The target, an SH3b domain-containing protein from Moraxella: MQLPANAIGPAGRINSGYACTNSGGNLILRAGPGQQFAKLSGIKYGTTLPVIGSATGRDGMLWYKVRHGKRIGWVRYDYVCGL

The starting antibody Fv: VH: QVQLQESGPGLVKPSETLSLTCTVSGGSISTDGPVWGWIRQPPGKGLEWIGSIYVLRDKFYNPSLKSRVTISVDTSKNQFSLKMNSMTAADTAVYYCARGDSRYDDDDGPSGSPPFDYWGQGTLVTVSS VL: QSALTQPPSVSGAPGQRVAISCTGSSANTRLRAYVHWYQQLPRTAPKLLIYGNSKRPSGVPDRFSGSQSGTSASLVITGLQPEDEADYFCQSSYGGSKEQVFGTGTKVTVL

The predicted pose of the binder on its target:
């Protein structure tokens, strides 16, 4: 599933969700859409995550490309809530 | 160290609302956890997860119970609570509160559900006219 | 929703090995989340026995072990002792959901 780049607004609008892990612990931000990609950082539960893209990984799961601080990385779609 | 104790009525009439409170001691609901849950067990039967609150903000419920269940938190009293509307005889059970502890980072492989590492002693709630 | 399937009962003599399986709604359903195990002695609250598939909390003897094979999880008790007579429940979630699910429960009987 692709994120609608302009589904709710014109150019420049970003769809934002928040990190919502199953355990309540940190969500791992990865360098690419899959577990095979390096871990970049941990994202605290509830952190707002602008979603700027998506891709299907080797695992067959949808991954979101997100902004977290100064970083851009990837998280599994089912760990992002509020979209 | 962390201890949980359920409190509330042991007898509820059919169609009425159950209200239970879990008091946390030996720790803080604001800093421990991060998951606080309610589980029940009908006499002689298995465990059924009712719902949990995550990081004092997000609430998730068993889909079969969701329409009549509310979990709330009172951090000033170090407590969290369960309300369940429209009680019937089928809701007779021992009700437990529990802490869901995040002992591992969630990653995008096997995802973590929290282990419930501390449980209250349980309180029997009987639904009878 | 569906509970995790466990055998209703297993039994063994003192000193023997028993194993308890925990599977999704079908034998081919992959377990995608960690599996935890609880021991419930009669008239008591459940006690965490194994977490994260295979880890033991402090105080749990090493004769209790857990594993997960992708389609099922297993709790093994070796050197079975009379005090192990209890109900055992697995717990997990499906596909990363917040829906937490307990297994149907297994009564262990020590002969």
């Amino acid at each position: 599933m692709q994120l609608p780049a302009n589904a709710i607004g014109p150019a420049g609008r970003i769809n934002s969700g928040y990190a919502c892990t199953n355990s309540g612990g940190n969500l791992i931000l990865r360098a690419g859409p899959g577990q095979q990609f390096a871990k970049l950082s941990g994202i605290k539960y509830g952190t707002t995550l602008p979603v700027i893209g998506s891709a299907t990984g080797r695992d067959g799961m949808l991954w979101y490309k997100v902004r977290h601080g100064k970083r851009i990385g990837w998280v599994r779609y089912d760990y992002v809530c509020g979209l | 160290q962390v201890q949980l104790q359920e409190s509330g009525p042991g007898l509820v009439k059919p169609s009425e609302t159950l209200s239970l409170t879990c008091t946390v001691s030996g720790g803080s609901i604001s800093t421990d956890g991060p998951v606080w849950g309610w589980i029940r067990q009908p006499p002689g039967k298995g465990l059924e997860w009712i719902g949990s609150i995550y990081v004092l903000r997000d609430k998730f419920y068993n889909p079969s119970l969701k329409s009549r269940v509310t979990i709330s938190v009172d951090t000033s009293k170090n407590q969290f609570s369960l309300k369940m509307n429209s009680m019937t005889a089928a809701d007779t059970a021992v009700y437990y509160c529990a802490r869901g502890d995040s002992r591992y980072d969630d990653d995008d492989g096997p995802s973590g559900s929290p282990p419930f590492d501390y449980w209250g002693q349980g309180t029997l709630v009987t639904v009878s006219s | 929703q569906s509970a995790l399937t466990q055998p209703p009962s297993v039994s063994g003599a003192p000193g023997q090995r028993v194993a308890i399986s925990c599977t999704g709604s079908s034998a081919n359903t992959r377990l995608r989340a960690y599996v935890h195990w609880y021991q419930q002695l009669p008239r008591t609250a459940p006690k965490l026995l194994i977490y994260g598939n295979s880890k033991r909390p402090s105080g749990v003897p090493d004769r209790f072990s857990g594993s997960q094979s992708g389609t099922s999880a297993s709790l093994v008790i070796t050197g079975l002792q009379p005090e192990d007579e209890a109900d055992y429940f697995c717990q997990s979630s499906y596909g990363g959901s917040k829906e937490q699910v307990f297994g149907t429960g297994t009564k262990v009987t020590v002969l």

The site centred on the target loop from C20 to G24, with Y18 and Y45 meeting CDR-H2 and R30, Q35, W63 and R76 meeting CDR-H3. Antibody residues are marked VH or VL, unmarked residues are the target's, and numbering is sequential along each chain. All structures and binding outcomes here were computed, not measured.

## Mutant 1: VH P34Y + V55F

VH P34 in CDR-H1 rested against G24, and VH V55 in CDR-H2 against Y45. Next to the starting design, this mutant was predicted to bind worse. It had no reliable pose, so new contacts could not be read. Two added rings may have crowded the site, but neither change was tested alone.

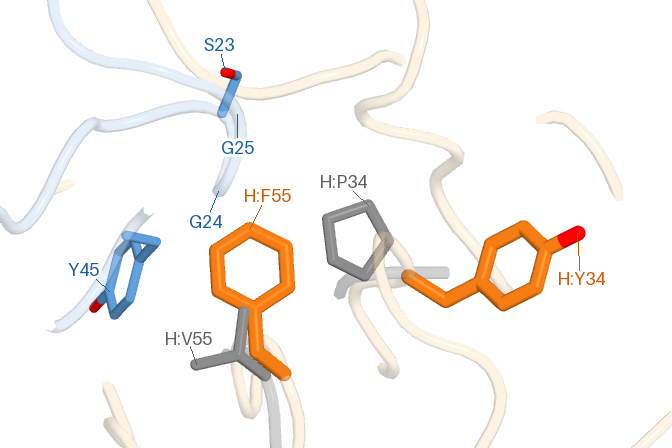
VH P34Y + V55F laid onto the earlier pose near G24 and Y45, with old side chains gray, new ones orange and target residues blue. Here and below, any dashes link polar atoms that lie close in one sampled model; the discussion ignores those that don't recur across predictions.

## Mutant 2: VH S102Y + S111V

In CDR-H3, VH S102 lay against S23, while VH S111 grazed N22 and Y79. The modelled mutant engaged the target less strongly than the starting design did. Its placement was uncertain. Possibly the larger side chains did not fit where two small, polar serines had been.

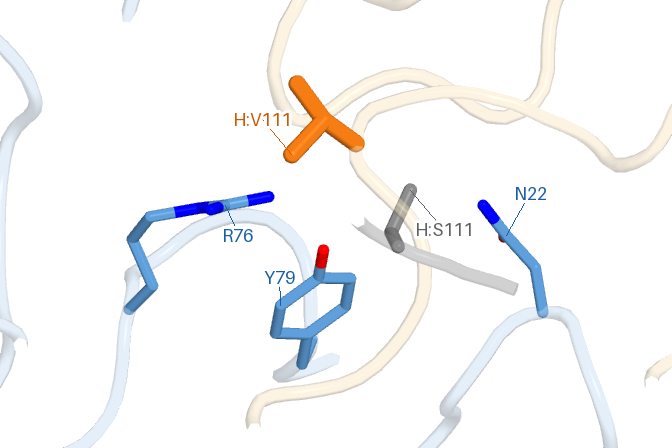
VH S111V with target N22, R76 and Y79.

## Mutant 3: VH Y54N + V55H

VH Y54 hydrogen-bonded to the N22 backbone and packed against N22, G24 and Y45, and VH V55 also touched Y45. After these changes, the prediction was a large loss in affinity relative to the starting design. No dependable pose emerged. Asparagine has neither the reach nor the ring of tyrosine, a likely cost, although the histidine may have contributed.

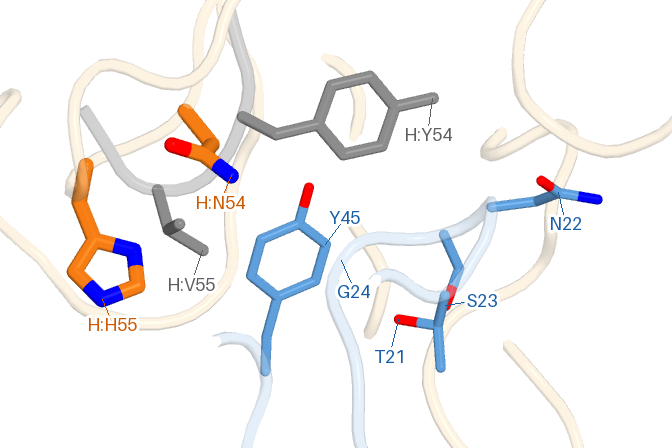
VH Y54N + V55H laid onto the earlier pose, beside target N22, G24 and Y45.

## Mutant 4: VH D58G

VH D58 in CDR-H2 sat against Y18 and Y45 and hydrogen-bonded to both. Changing it to glycine greatly weakened predicted binding, and the complex could not be modelled with confidence. A carboxylate is a good acceptor for tyrosine hydroxyls, so losing that bridge probably mattered, and glycine may also have loosened the loop.

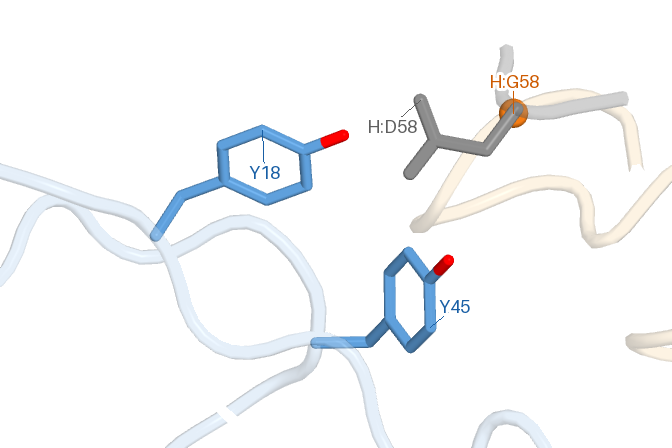
VH D58G laid onto the earlier pose, beside target Y18 and Y45.

## Mutant 5: VH Y54S + VL G95A

VH Y54 lay against N22, G24 and Y45, whereas VL G95 in CDR-L3 only brushed D78. Next to the starting design, this mutant was predicted to bind far worse. It found no convincing pose. As in mutant 3, the missing tyrosine was the natural suspect, though the VL change could not be cleared.

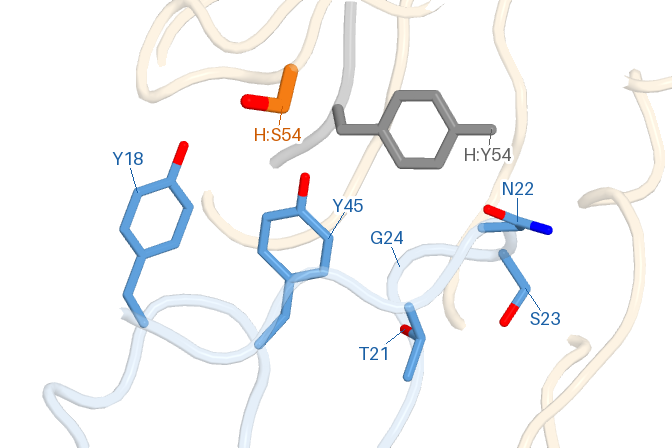
VH Y54S with target Y18, Y45 and the stretch from T21 to G24.

## Mutant 6: VH R57Y + VL R32N

Both arginines were peripheral: VH R57 skimmed Y18, Y45 and G46, and VL R32 in CDR-L1 skimmed M61. The modelled mutant engaged the target about as strongly as the starting design, which was kept. The new tyrosine grazed Y45 and G46, the asparagine made no lasting contact, and VH D108 came off W63. Neither arginine appeared essential here.

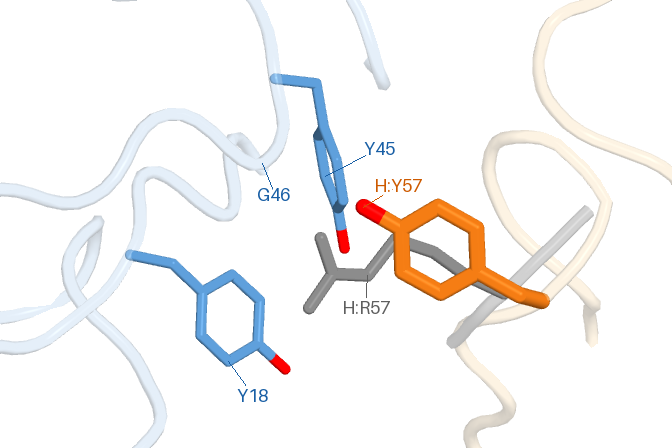
VH R57Y with target Y18, Y45 and G46.

## Mutant 7: VH D58T + D106G

VH D58 bridged Y18 and Y45, while VH D106 in CDR-H3 touched T21 and hydrogen-bonded to S23. After both changes, computed affinity fell far below that of the starting design. There was no trustworthy pose to inspect. Threonine, neutral and branched, may have been a poor partner for the two tyrosines, but its effect could not be separated from the glycine's.

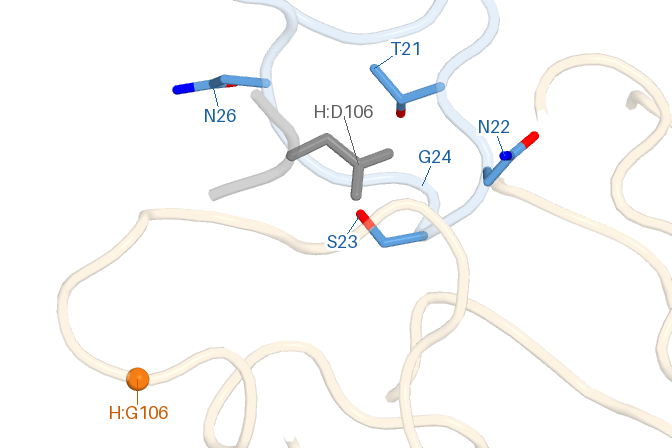
VH D106G laid onto the earlier pose, near target T21, S23 and N26.

## Mutant 8: VH S102V + P114V

VH S102 contacted S23, and VH P114 lightly touched N22 and S23. The two valines left predicted binding about as it was and were not kept. The pose shifted: both packed against N22, and VH V102 against S23 too. VH P34 picked up S23 and VH F60 picked up C81, while VL K98 lost its packing against N22. Nonpolar contact with this polar loop apparently bought little.

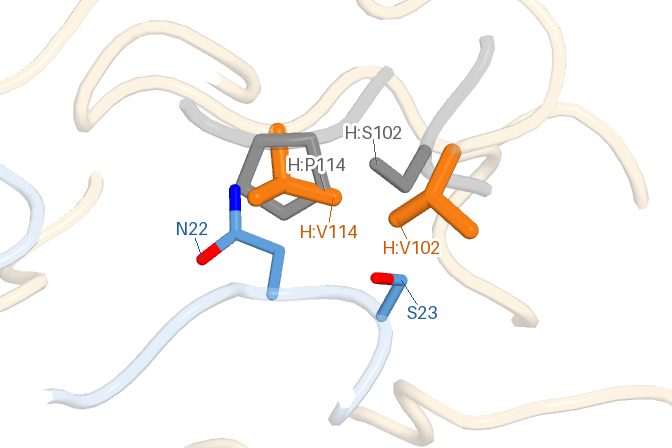
VH S102V + P114V at target N22 and S23, with the old binder laid onto the new pose.

## Mutant 9: VL G96K

VL G96 in CDR-L3 made only glancing contact with N22 and D78. Next to the starting design, the mutant was predicted to bind about equally well, so the glycine stayed. The lysine leaned on D78 without forming a salt bridge, which may be why the opposite charges brought no clear benefit.

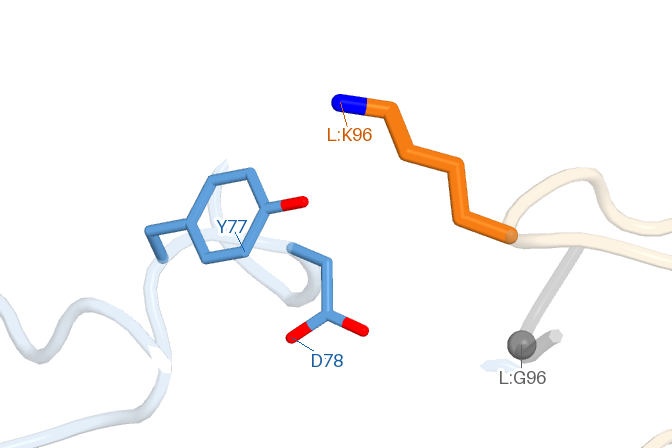
VL G96K at target Y77 and D78, with the old binder laid onto the new pose.

## Mutant 10: VH D108P

VH D108 in CDR-H3 packed against R30, W63 and R76, formed a salt bridge with R30, and hydrogen-bonded through its backbone to Q35 and R76. The modelled mutant engaged the target about as strongly as the starting design and was not carried forward. Proline merely brushed I28 and Q35. The aspartate's contacts seemed to be worth little overall, perhaps because stripping water from a charge offsets what its pairing gains.

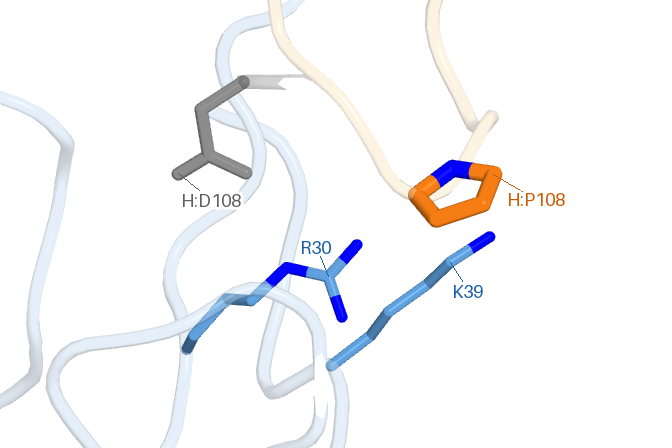
VH D108P near target R30 and K39, with the old binder laid onto the new pose.

## Mutant 11: VH V55Y + D108S

VH V55 touched only Y45, and VH D108 sat among R30, Q35, W63 and R76. After these changes, the Fv showed a predicted gain in affinity over the start and became the best design so far.

VH Y55 kept Y45, packed against G24 and hydrogen-bonded to the G24 backbone. VH S108 lay against W63 and Y79. New backbone hydrogen bonds also ran from VH P110 and VH S111 to Y79, and from VL S97 to N22. The tyrosine offered a hydroxyl that the phenylalanine of mutant 1 lacked, and the serine may have let CDR-H3 resettle, but neither change could be credited alone.

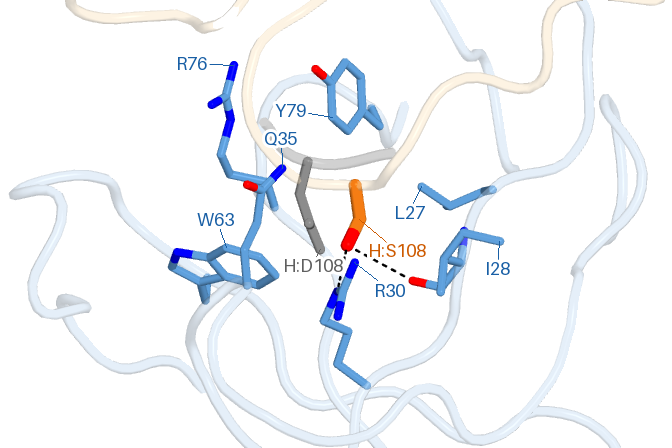
VH D108S with target residues including R30, W63, R76 and Y79.

## Mutant 12: VH R57P

VH R57 now just grazed G46. Proline there sharply weakened predicted binding compared with mutant 11, and left no reliable pose. Since tyrosine had been tolerated earlier, the likely problem was proline's restricted backbone distorting the loop that carried VH Y54, VH Y55 and VH D58.

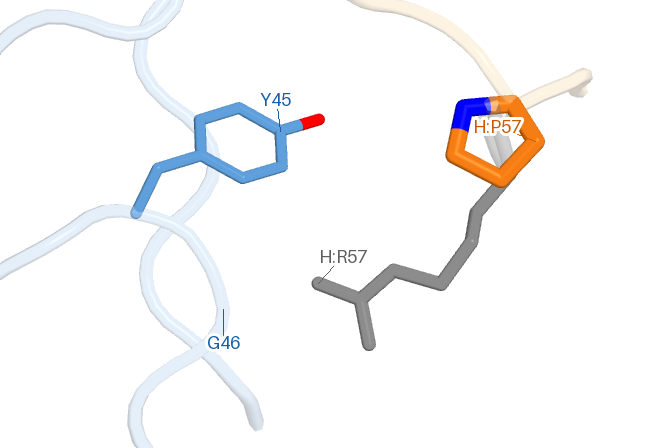
VH R57P with target Y45 and G46.

## Mutant 13: VH D107E

In the best design so far, VH D107 in CDR-H3 formed salt bridges with R30 and K39. Next to that design, the mutant was predicted to bind about equally well, and it was not kept. Glutamate retained the K39 bridge and met R30 through a backbone hydrogen bond, while VH P110 and VH S111 lost their bonds to Y79. The longer acid seemed to rearrange contacts without net benefit.

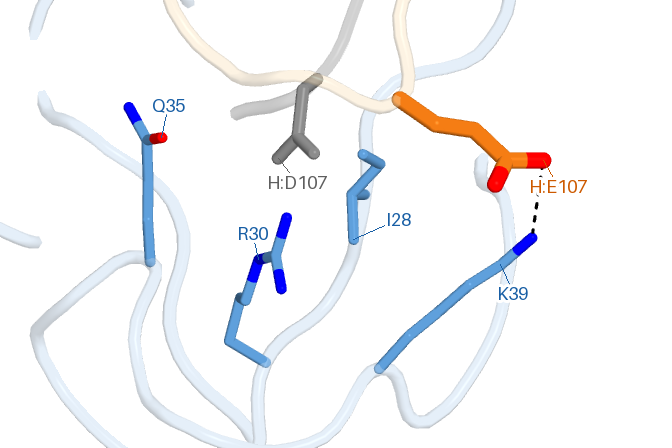
VH D107E with target I28, R30, Q35 and K39.

## Mutant 14: VH P110G

The backbone of VH P110 in CDR-H3 hydrogen-bonded to Y79. The modelled mutant engaged the target more strongly than mutant 11 did and became the best design so far. VH G110 made a backbone-to-backbone hydrogen bond with N22, while VH G109 lost a backbone bond to Y79. Glycine has the amide hydrogen and flexibility that proline lacks, which probably helped the two main chains pair.

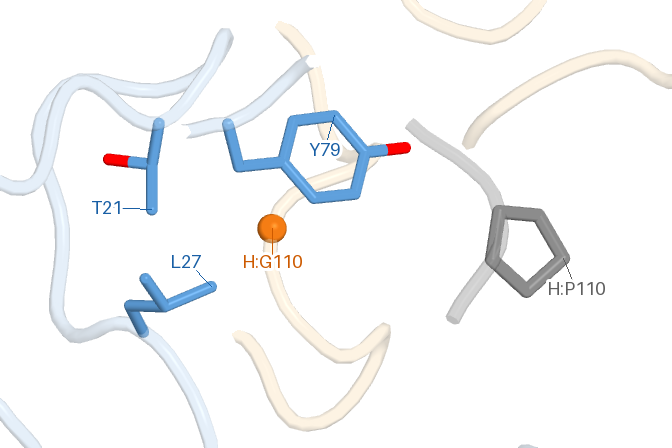
VH P110G near target T21, L27 and Y79, with the old binder laid onto the new pose.

## Mutant 15: VL A33E

VL A33 in CDR-L1 had no consistent contact with the target. Glutamate there strengthened predicted binding over mutant 14 and was carried forward. It hydrogen-bonded to N22 and Y79 and formed a salt bridge with R76. Reaching these partners apparently outweighed both the nearby negative charge of D78 and the loss of VH S111 packing against Y79.

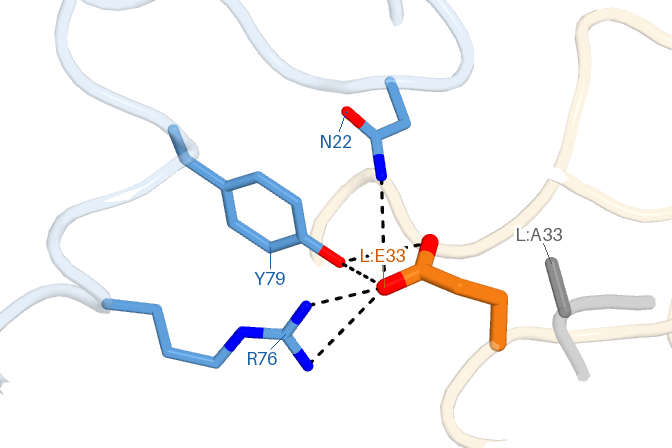
VL A33E with target N22, R76 and Y79.

## Mutant 16: VH R57Q + D107L

By now VH R57 only skimmed Y18 and G46, and VH D107 only skimmed I28. After these changes, the prediction was a large loss in affinity relative to mutant 15. The glutamine had no steady partner, and the leucine hardly reached K39. These faint contacts did not explain so large a drop.

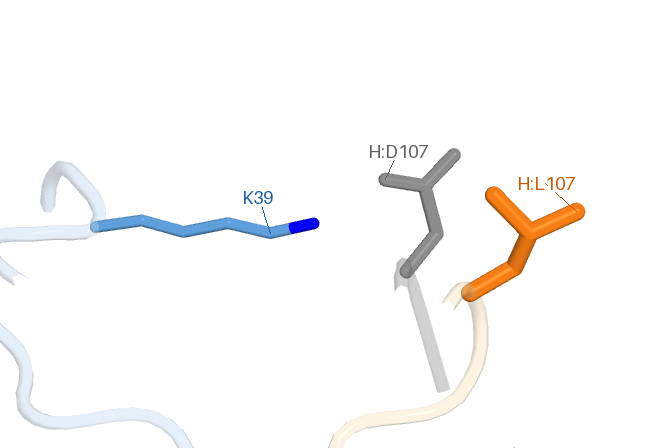
VH D107L with target K39.

## Mutant 17: VH Y54L

VH Y54 still hydrogen-bonded to the N22 backbone and lay against N22, G24 and Y45. Next to the best design so far, the mutant was predicted to bind worse. Leucine kept only Y45, and main-chain bonds were lost from VH G110 to N22 and S23 and from VH G112 to S23. VH P34 gained contact with G24 and VL R32 bonded to the D59 backbone, evidently without compensating. The tyrosine probably helped hold the target loop in register with CDR-H3.

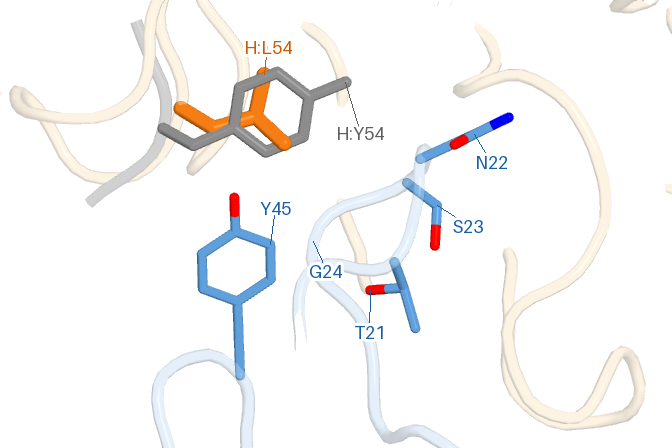
VH Y54L with target Y45 and the stretch from T21 to G24.

## The resulting design

The overall best was mutant 15, carrying VH V55Y + D108S + P110G and VL A33E, and it was predicted to bind far better than the start.

Its sequence: VH: QVQLQESGPGLVKPSETLSLTCTVSGGSISTDGPVWGWIRQPPGKGLEWIGSIYYLRDKFYNPSLKSRVTISVDTSKNQFSLKMNSMTAADTAVYYCARGDSRYDDDSGGSGSPPFDYWGQGTLVTVSS VL: QSALTQPPSVSGAPGQRVAISCTGSSANTRLREYVHWYQQLPRTAPKLLIYGNSKRPSGVPDRFSGSQSGTSASLVITGLQPEDEADYFCQSSYGGSKEQVFGTGTKVTVL

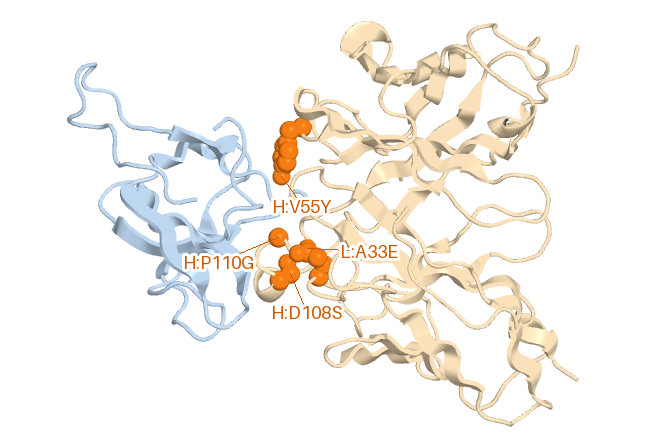
The whole final complex, with the target pale blue, the binder pale orange and side chains that differ from the start as orange spheres.

The predictions favored a binder that surrounded the target's N22 to G24 loop with hydrogen bonds. In the confidently modelled final complex, VH Y54 and VH Y55 bonded to that loop's backbone while packing against Y45, and VH D58 bridged Y18 and Y45. CDR-H3 contributed main chain, with VH G110 pairing with N22, S23 and N26 and VH G112 with S23, while the small VH S102 bonded to G24. VL E33 supplied an acid long enough to reach N22, R76 and Y79, and VL S93 and VL K98 added further bonds to N22.

The favored pattern was therefore tyrosines at VH 54 and 55, aspartate at VH 58, glycine at VH 110 and glutamate at VL 33. The predictions went against replacing VH Y54 or VH D58, putting proline at VH 57, and the pairs VH P34Y + V55F, VH S102Y + S111V and VH R57Q + D107L. Extra nonpolar packing on the polar loop brought no computed gain.